Scientist: The target is a four helix bundle protein from Cyanobacteriota: MDDSLQQQSFEFALSIVRLYKKLQARQELIISPQLLRSGTRIGLLIEEAFVAPVPQQSKQIDIAKQEARETYYWLRLLQASRLADVDVTPEITQVKQLLHLIAERESPRESSGKSSSKSSSKSLTTGN

The starting binder is a nanobody, numbered sequentially along its chain: EVQLVESGGGLVQPGGSLRLSCAASGRTSIIGTMAWFRQAPGQEREFVAGINFVYRKTLYADSVRGRFTNSRDNSKNTLYLQMNSLRAEDTAVYYCAASSTLLLERLGRLEAYKYWGQGTLVTVSS

Folding the sequences together gives this model.
């Protein structure tokens, strides 16, 4: 619970639950269940990744990224379709920030000119 | 991680003004909220003003509402506190703080802030 990604993904899940309640109150029953599922799964997968053995962490993070991209799609669809009179700009901002944080973990930088590394697309150095 | 550096403190007469700056550096992408706190001698650290970046909402302590303006320069990761109509009771060390919290209700909560500057002294006296 000392990682900002874990904290922000849980807080995003809370925001999605609150948004779901607003959508339900406005009779939006089509997109909101999909949004709830995908939006809350991001944080669940992140928490599972943090307790997983290191080789398995990247798999869980990748699945969380897929859920975040799906959530972003549902939010954009709600915004463009105007199925409910609810402003989803805050949730769009939050999920884009989560995607940015996830991208930082997938492509660790060569942090300080150390030797050994891991690479996302090329040889990595230390990224430890 | 995140480093915060305050500037702009000093000595000013009652009724005067000061502008504090807080420059954030390092992994600033994790910041969801920034705030100013202050601590007078013998007092506990208290909230002054804060900004939630997601909702773009600013909260002020009642004691400074109307006199202080909190603002942010997105391009420079800099938080500003414009302090007008300063009073003797505004004398304190002012701290910049940052949190990864996205929740608006944590904006004024001291416990939400993990990253702190060294502080800048503001003295209001004649």
């Amino acid at each position: 619970m000392d990682d900002s990604l874990q904290q922000q993904s849980f807080e995003f899940a809370l925001s999605i639950v609150r948004l779901y309640k607003k959508l339900q109150a406005r009779q939006e029953l089509i997109i909101s269940p999909q949004l709830l599922r995908s939006g809350t799964r991001i944080g669940l997968l992140i928490e599972e990744a943090f307790v997983a053995p290191v080789p398995q962490q990247s798999k869980q993070i990748d699945i969380a990224k897929q859920e975040a991209r799906e959530t972003y799609y549902w939010l954009r669809l709600l915004q463009a379709s105007r199925l409910a009179d609810v402003d989803v700009t805050p949730e769009i901002t939050q999920v884009k920030q989560l995607l940015h944080l996830i991208a930082e973990r997938e492509s660790p930088r060569e942090s300080s000119g150390k030797s050994s590394s891991k690479s996302s697309s090329k040889s990595l150095t230390t990224g430890n | 991680e995140v480093q915060l550096v305050e500037s702009g403190g000093g000595l000013v007469q009652p009724g005067g003004s000061l502008r504090l700056s807080c420059a954030a550096s390092g992994r600033t992408s994790i910041i969801g909220t920034m705030a100013w706190f202050r601590q007078a001698p013998g007092q506990e650290r208290e909230f002054v003003a804060g900004i939630n970046f997601v909702y773009r909402k600013t909260l002020y302590a009642d004691s400074v509402r109307g006199r202080f303006t909190n603002s942010r320069d997105n391009s420079k990761n800099t938080l500003y506190l414009q302090m007008n109509s300063l009073r003797a009771e505004d004398t304190a060390v002012y701290y910049c703080a940052a949190s990864s919290t996205l929740l608006l209700e944590r904006l004024g909560r001291l416990e939400a802030y993990k990253y702190w500057g060294q502080g800048t002294l503001v003295t209001v006296s004649s």

Colleague: All the structures and effects on binding here come from computation, not experiment.

Scientist: The first step is T101N/L103E in CDR3. The binder's T101 hydrogen-bonds to target E11, and L103 rests against that same glutamate. What happens?

Colleague: Predicted affinity decreases sharply, and no reliable binding pose emerges. A new negative charge beside target E11 may be repelled, though either change could be responsible.

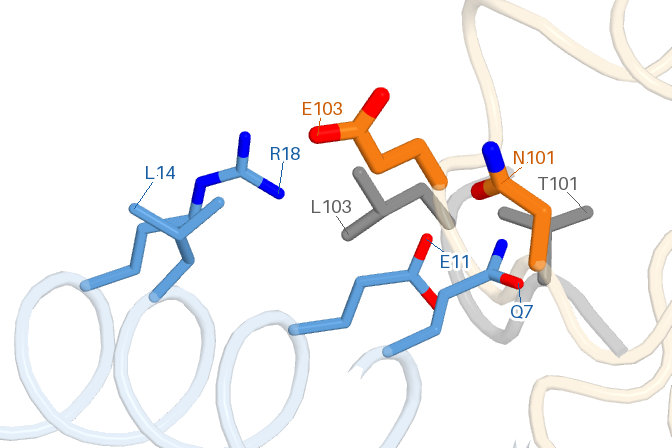
T101N/L103E overlaid on the earlier pose, with old side chains gray, new ones orange, and target Q7, E11, L14 and R18 blue. The close-ups each come from a single predicted structure, whose polar contacts are dashed; the text counts only contacts that most of the models share.

Scientist: What about T101N/E105D? Binder T101 bonds to target E11, while E105 forms a salt bridge with target R18.

Colleague: This is expected to be a much weaker binder, with an uncertain placement. The shorter aspartate may not reach the arginine, but T101N, common to both steps, is also a suspect.

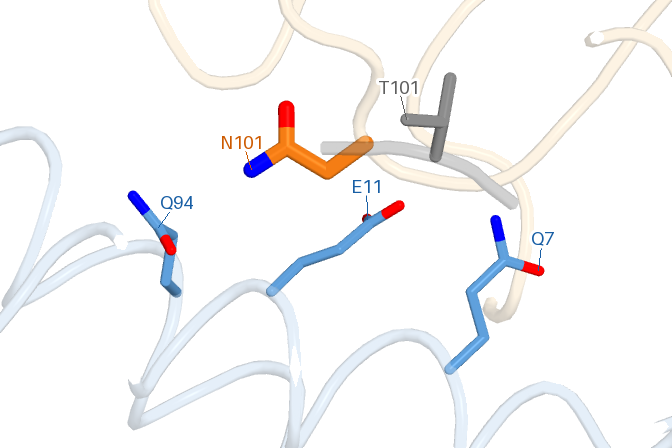
T101N overlaid on the earlier pose, near target Q7, E11 and Q94.

Scientist: And S100V? The binder's serine hydrogen-bonds to target Q7 and has a backbone hydrogen bond with target Q8.

Colleague: Predicted affinity increases, making this the incumbent. Valine keeps the backbone bond and lies against target Q7. Nonpolar packing apparently serves this spot better than a hydroxyl, which water can satisfy too.

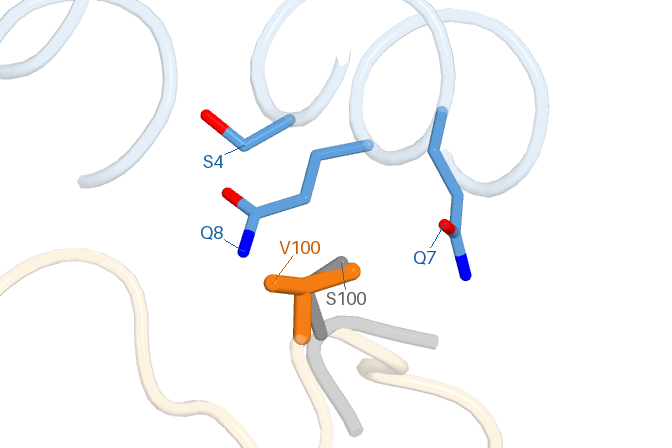
S100V with target S4, Q7 and Q8.

Scientist: Next is R27S/Y55R. In the incumbent, R27 in CDR1 forms salt bridges with target D2 and E104, and Y55 in CDR2 sits against target P90.

Colleague: There is a large decrease in predicted affinity, and no dependable pose. Losing either the charge pairing or the aromatic ring against proline could explain it.

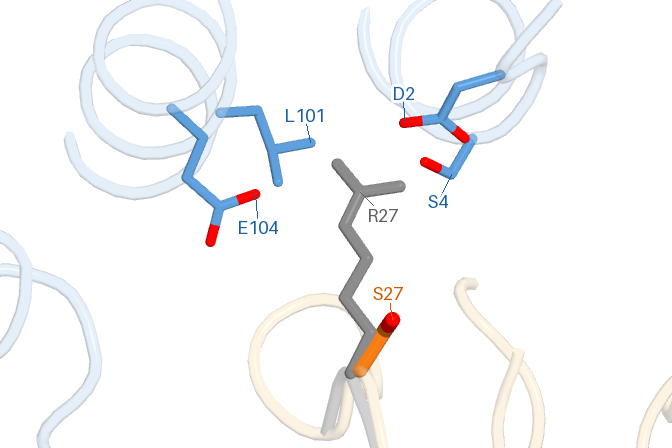
R27S overlaid on the earlier pose, near target D2, S4, L101 and E104.

Scientist: How does T28D/I31L fare? Neither CDR1 residue touches the target consistently.

Colleague: It is expected to bind far more weakly, and its position is unresolved. The contacts don't explain why; perhaps these residues help shape the loop.

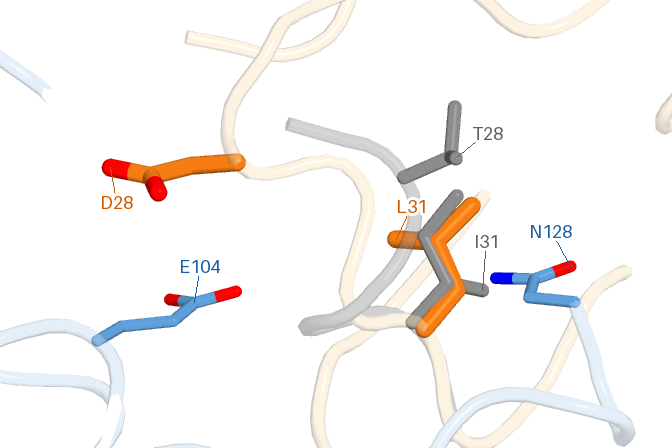
T28D/I31L overlaid on the earlier pose, with target E104 and N128.

Scientist: Then comes V100S/R106L. Binder V100 contacts target Q7 and Q8, and R106 forms a salt bridge with target E11.

Colleague: Predicted affinity decreases. Serine regains its hydrogen bond to target Q7, while leucine only grazes E11. Undoing S100V probably costs something, and the missing salt bridge may add to that.

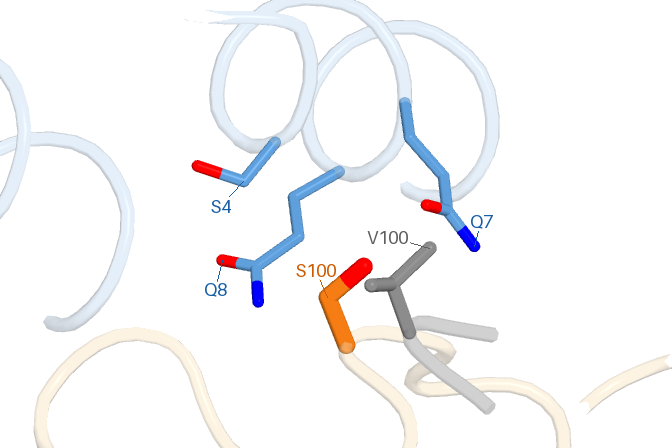
V100S with target S4, Q7 and Q8.

Scientist: What of I30N/V54K? Binder I30 leans on target S4 and has a backbone bond with Q8, while V54 nestles against target P90 and Q94.

Colleague: A much weaker binder is expected, with no trustworthy pose. Both changes replace branched hydrophobic groups with polar ones, which plausibly spoils the packing.

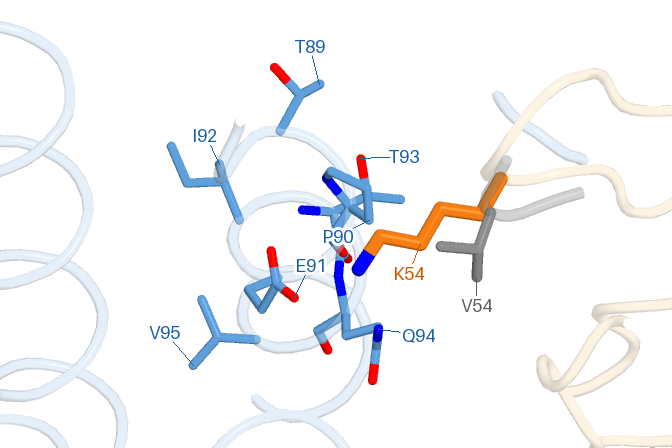
V54K overlaid on the earlier pose, beside target residues including P90, T93 and Q94.

Scientist: And S29Q/Y55N? Binder S29 hydrogen-bonds to target E104 and has a backbone bond with Q97, while Y55 covers target P90.

Colleague: Predicted affinity decreases steeply, leaving the new contacts uncertain. Glutamine may be too long for the serine's place, or asparagine may be a poor substitute for the ring.

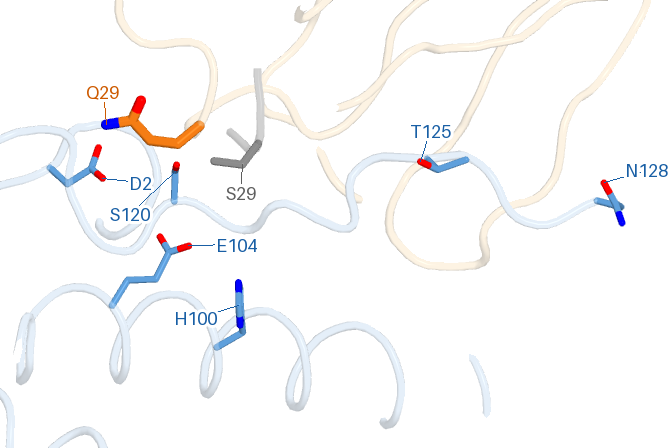
S29Q with target residues including D2, H100 and E104.

Scientist: Now take L102M/R106K. Binder L102 lies against target Q8 and Q94 and has a backbone bond with target E11, the salt-bridge partner of binder R106.

Colleague: This is expected to be a much stronger binder, and it becomes the incumbent. Both new residues keep the same partners, so the contacts alone don't explain the gain. Flexible methionine may fit more snugly, or lysine may present its charge better.

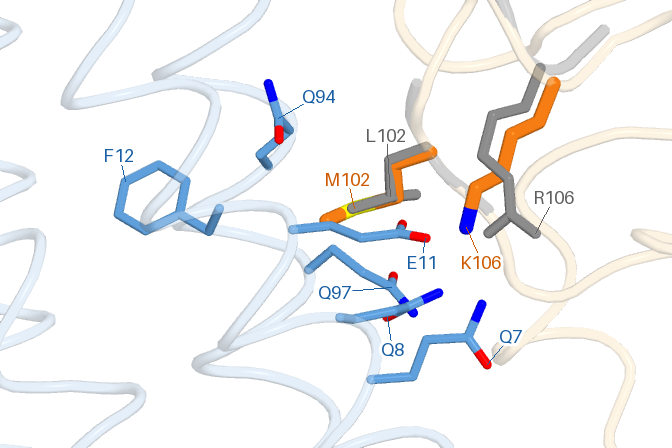
L102M/R106K with target Q7, Q8, E11, F12, Q94 and Q97.

Scientist: What does Y55K do, replacing the binder's ring at target P90?

Colleague: Predicted affinity decreases greatly, and the binder has no convincing placement. This lone change suggests that a flexible, charged chain cannot stand in for tyrosine here.

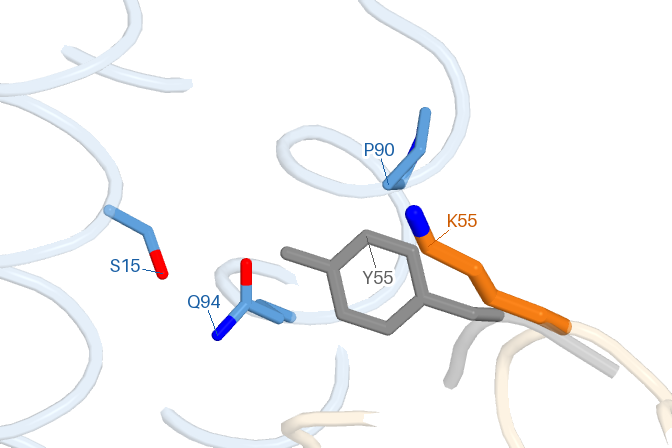
Y55K with target S15, P90 and Q94.

Scientist: And Y55R/K114Y? Binder Y55 meets target P90, while K114 in CDR3 just brushes target Q7.

Colleague: A far weaker binder is expected, again without a reliable pose. Given Y55K, losing the tyrosine at 55 is the likelier cause, although K114Y may contribute.

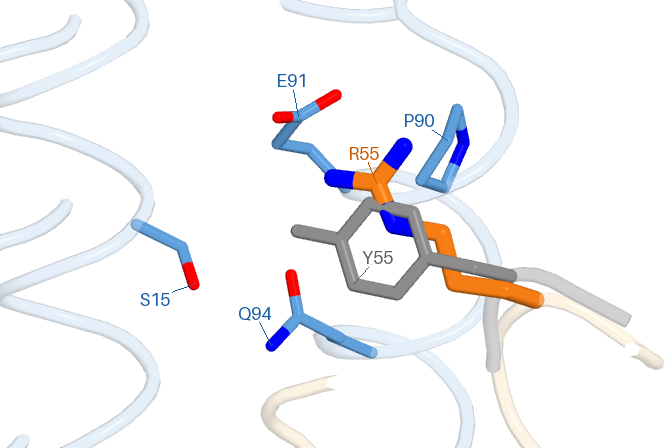
Y55R with target S15, P90, E91 and Q94.

Scientist: How about T101S, at the binder threonine that hydrogen-bonds to target E11?

Colleague: Predicted affinity is essentially unchanged, so the incumbent stays. Serine makes the same bond, suggesting that the hydroxyl matters and the methyl group is dispensable.

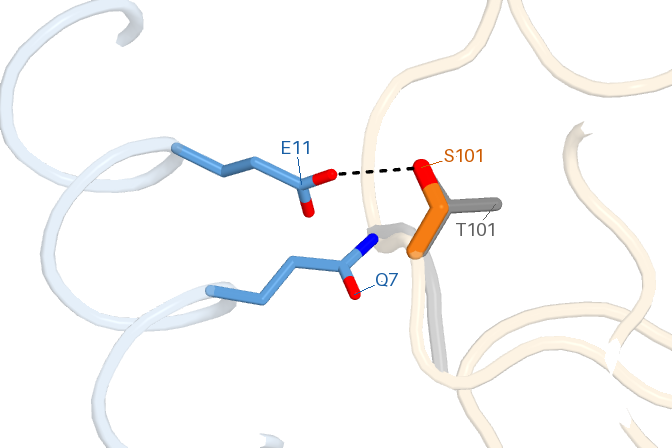
T101S with target Q7 and E11.

Scientist: The next step is G26D/R27I. Binder G26 has no lasting target contact, and R27 pairs with target E104.

Colleague: The decrease in predicted affinity is large. Neither new residue holds a contact, although binder V100 gains packing against target Q8. The lost salt bridge is a likely cause, and aspartate adds negative charge to a loop facing acidic target residues.

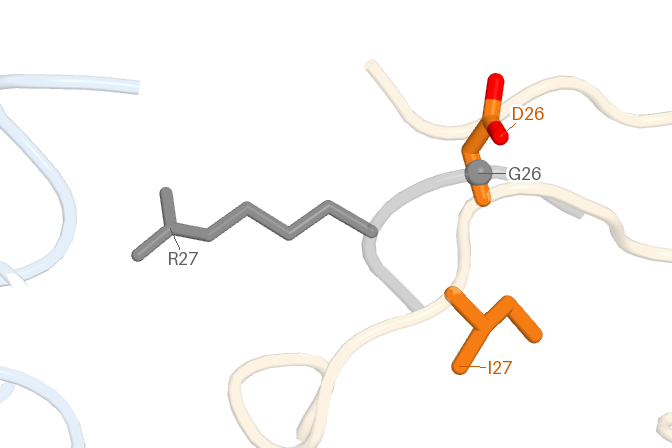
G26D/R27I, with the old binder overlaid on the new pose.

Scientist: What about Y55F, at the binder tyrosine resting on target P90?

Colleague: It is expected to be a much weaker binder. Phenylalanine still meets target P90, but binder V54 loses its contact with that proline. The hydroxyl may help position CDR2; a ring alone seems insufficient.

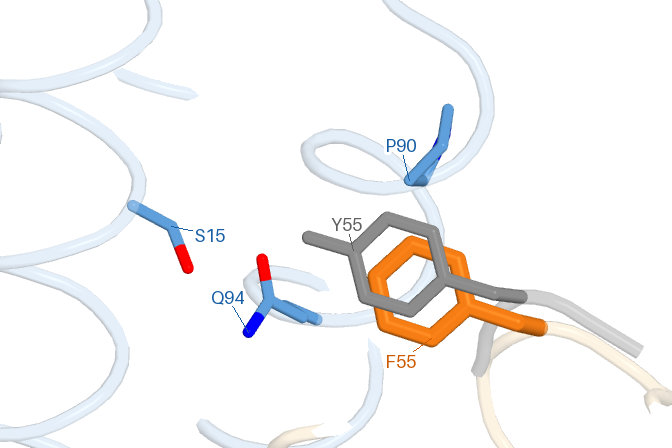
Y55F with target S15, P90 and Q94.

Scientist: And G32Q/T101S? Binder G32 in CDR1 makes no consistent contact, and T101 bonds to target E11.

Colleague: Predicted affinity increases, and both changes enter the incumbent. The new glutamine hydrogen-bonds to target Q97 and lies against it, serine keeps the bond to target E11, and binder M102 now reaches target F12. Since T101S alone is neutral, G32Q probably supplies the gain.

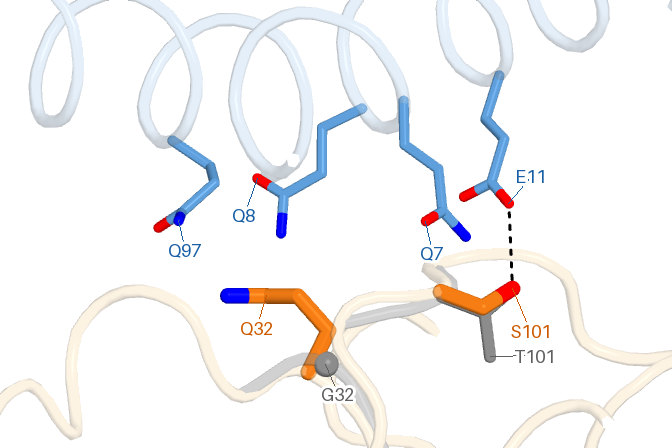
G32Q/T101S with target Q7, Q8, E11 and Q97.

Scientist: Consider S29L/S101K. Binder S29 bonds with target Q97 and E104, and S101 with target E11.

Colleague: Predicted affinity decreases heavily, and no clear pose remains. Both sites trade a small hydroxyl group for bulk. Lysine could in principle pair with target E11, but it may not fit here.

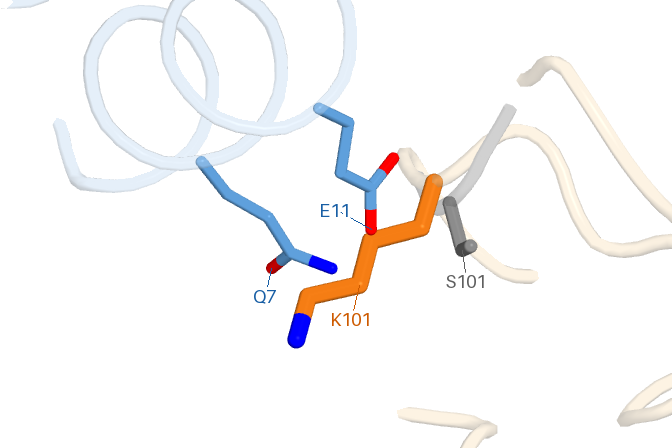
S101K overlaid on the earlier pose, near target Q7 and E11.

Scientist: What does V100I do? The binder's valine rests on target Q7 and has the backbone bond with Q8.

Colleague: Expected binding is about the same, and the incumbent is kept. Isoleucine retains those contacts and also reaches target S4, while the pose shifts and binder Y55 gains a hydrogen bond to target Q94. The extra carbon seems tolerated, but the added contacts bring no clear benefit.

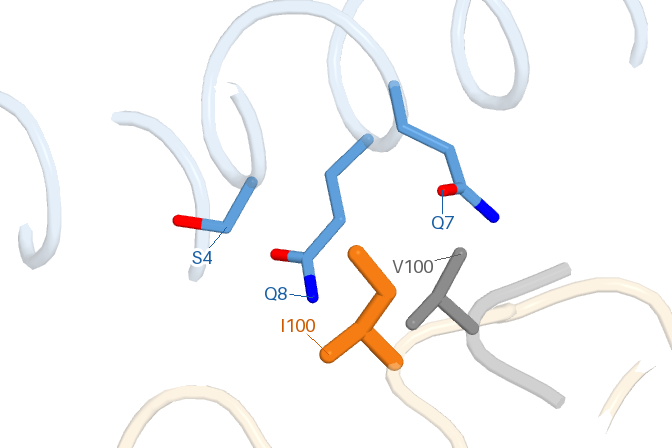
V100I with target S4, Q7 and Q8.

Scientist: Which design comes out best overall?

Colleague: The one carrying G32Q/S100V/T101S/L102M/R106K. Its interface is confidently modelled, and it is expected to be a much stronger binder than the start. Its sequence is: EVQLVESGGGLVQPGGSLRLSCAASGRTSIIQTMAWFRQAPGQEREFVAGINFVYRKTLYADSVRGRFTNSRDNSKNTLYLQMNSLRAEDTAVYYCAASVSMLLEKLGRLEAYKYWGQGTLVTVSS

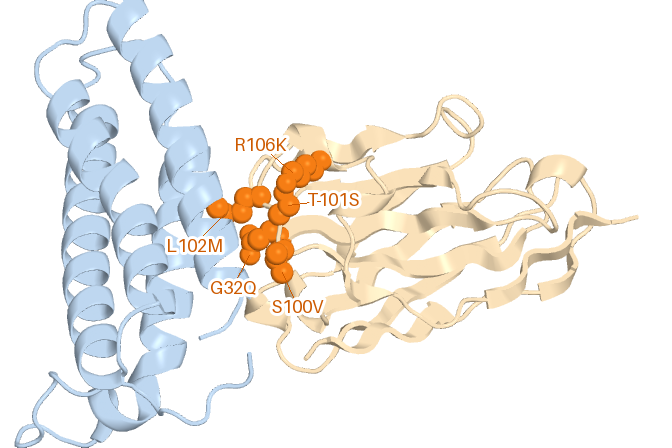
The final complex, with the target pale blue, the binder pale orange, and side chains that differ from the start as orange spheres.

Scientist: So what does this target want from a binder?

Colleague: The predictions favor a CDR3 gathered around target E11, with a small hydroxyl at binder position 101, a backbone bond from 102, leucine at 103 and a positive charge at 106. Methionine at 102 and lysine at 106 are favored as a pair. Valine or isoleucine at binder position 100 suits target Q7, and binder E105 pairs with target R18.

In CDR1, they favor R27 facing target D2 and E104, a small S29 bonding to target Q97 and E104, hydrophobic I30 against target S4, and glutamine at 32 reaching target Q97. In CDR2, they favor V54 and Y55 over target P90, where even phenylalanine falls well short of tyrosine.

They argue against replacing binder Y55, putting larger side chains at 29 or 101, making 30 or 54 polar, and adding acidic residues to CDR1 or beside target E11. Apart from Y55, those cautions rest on paired changes, so the blame for any single position remains uncertain.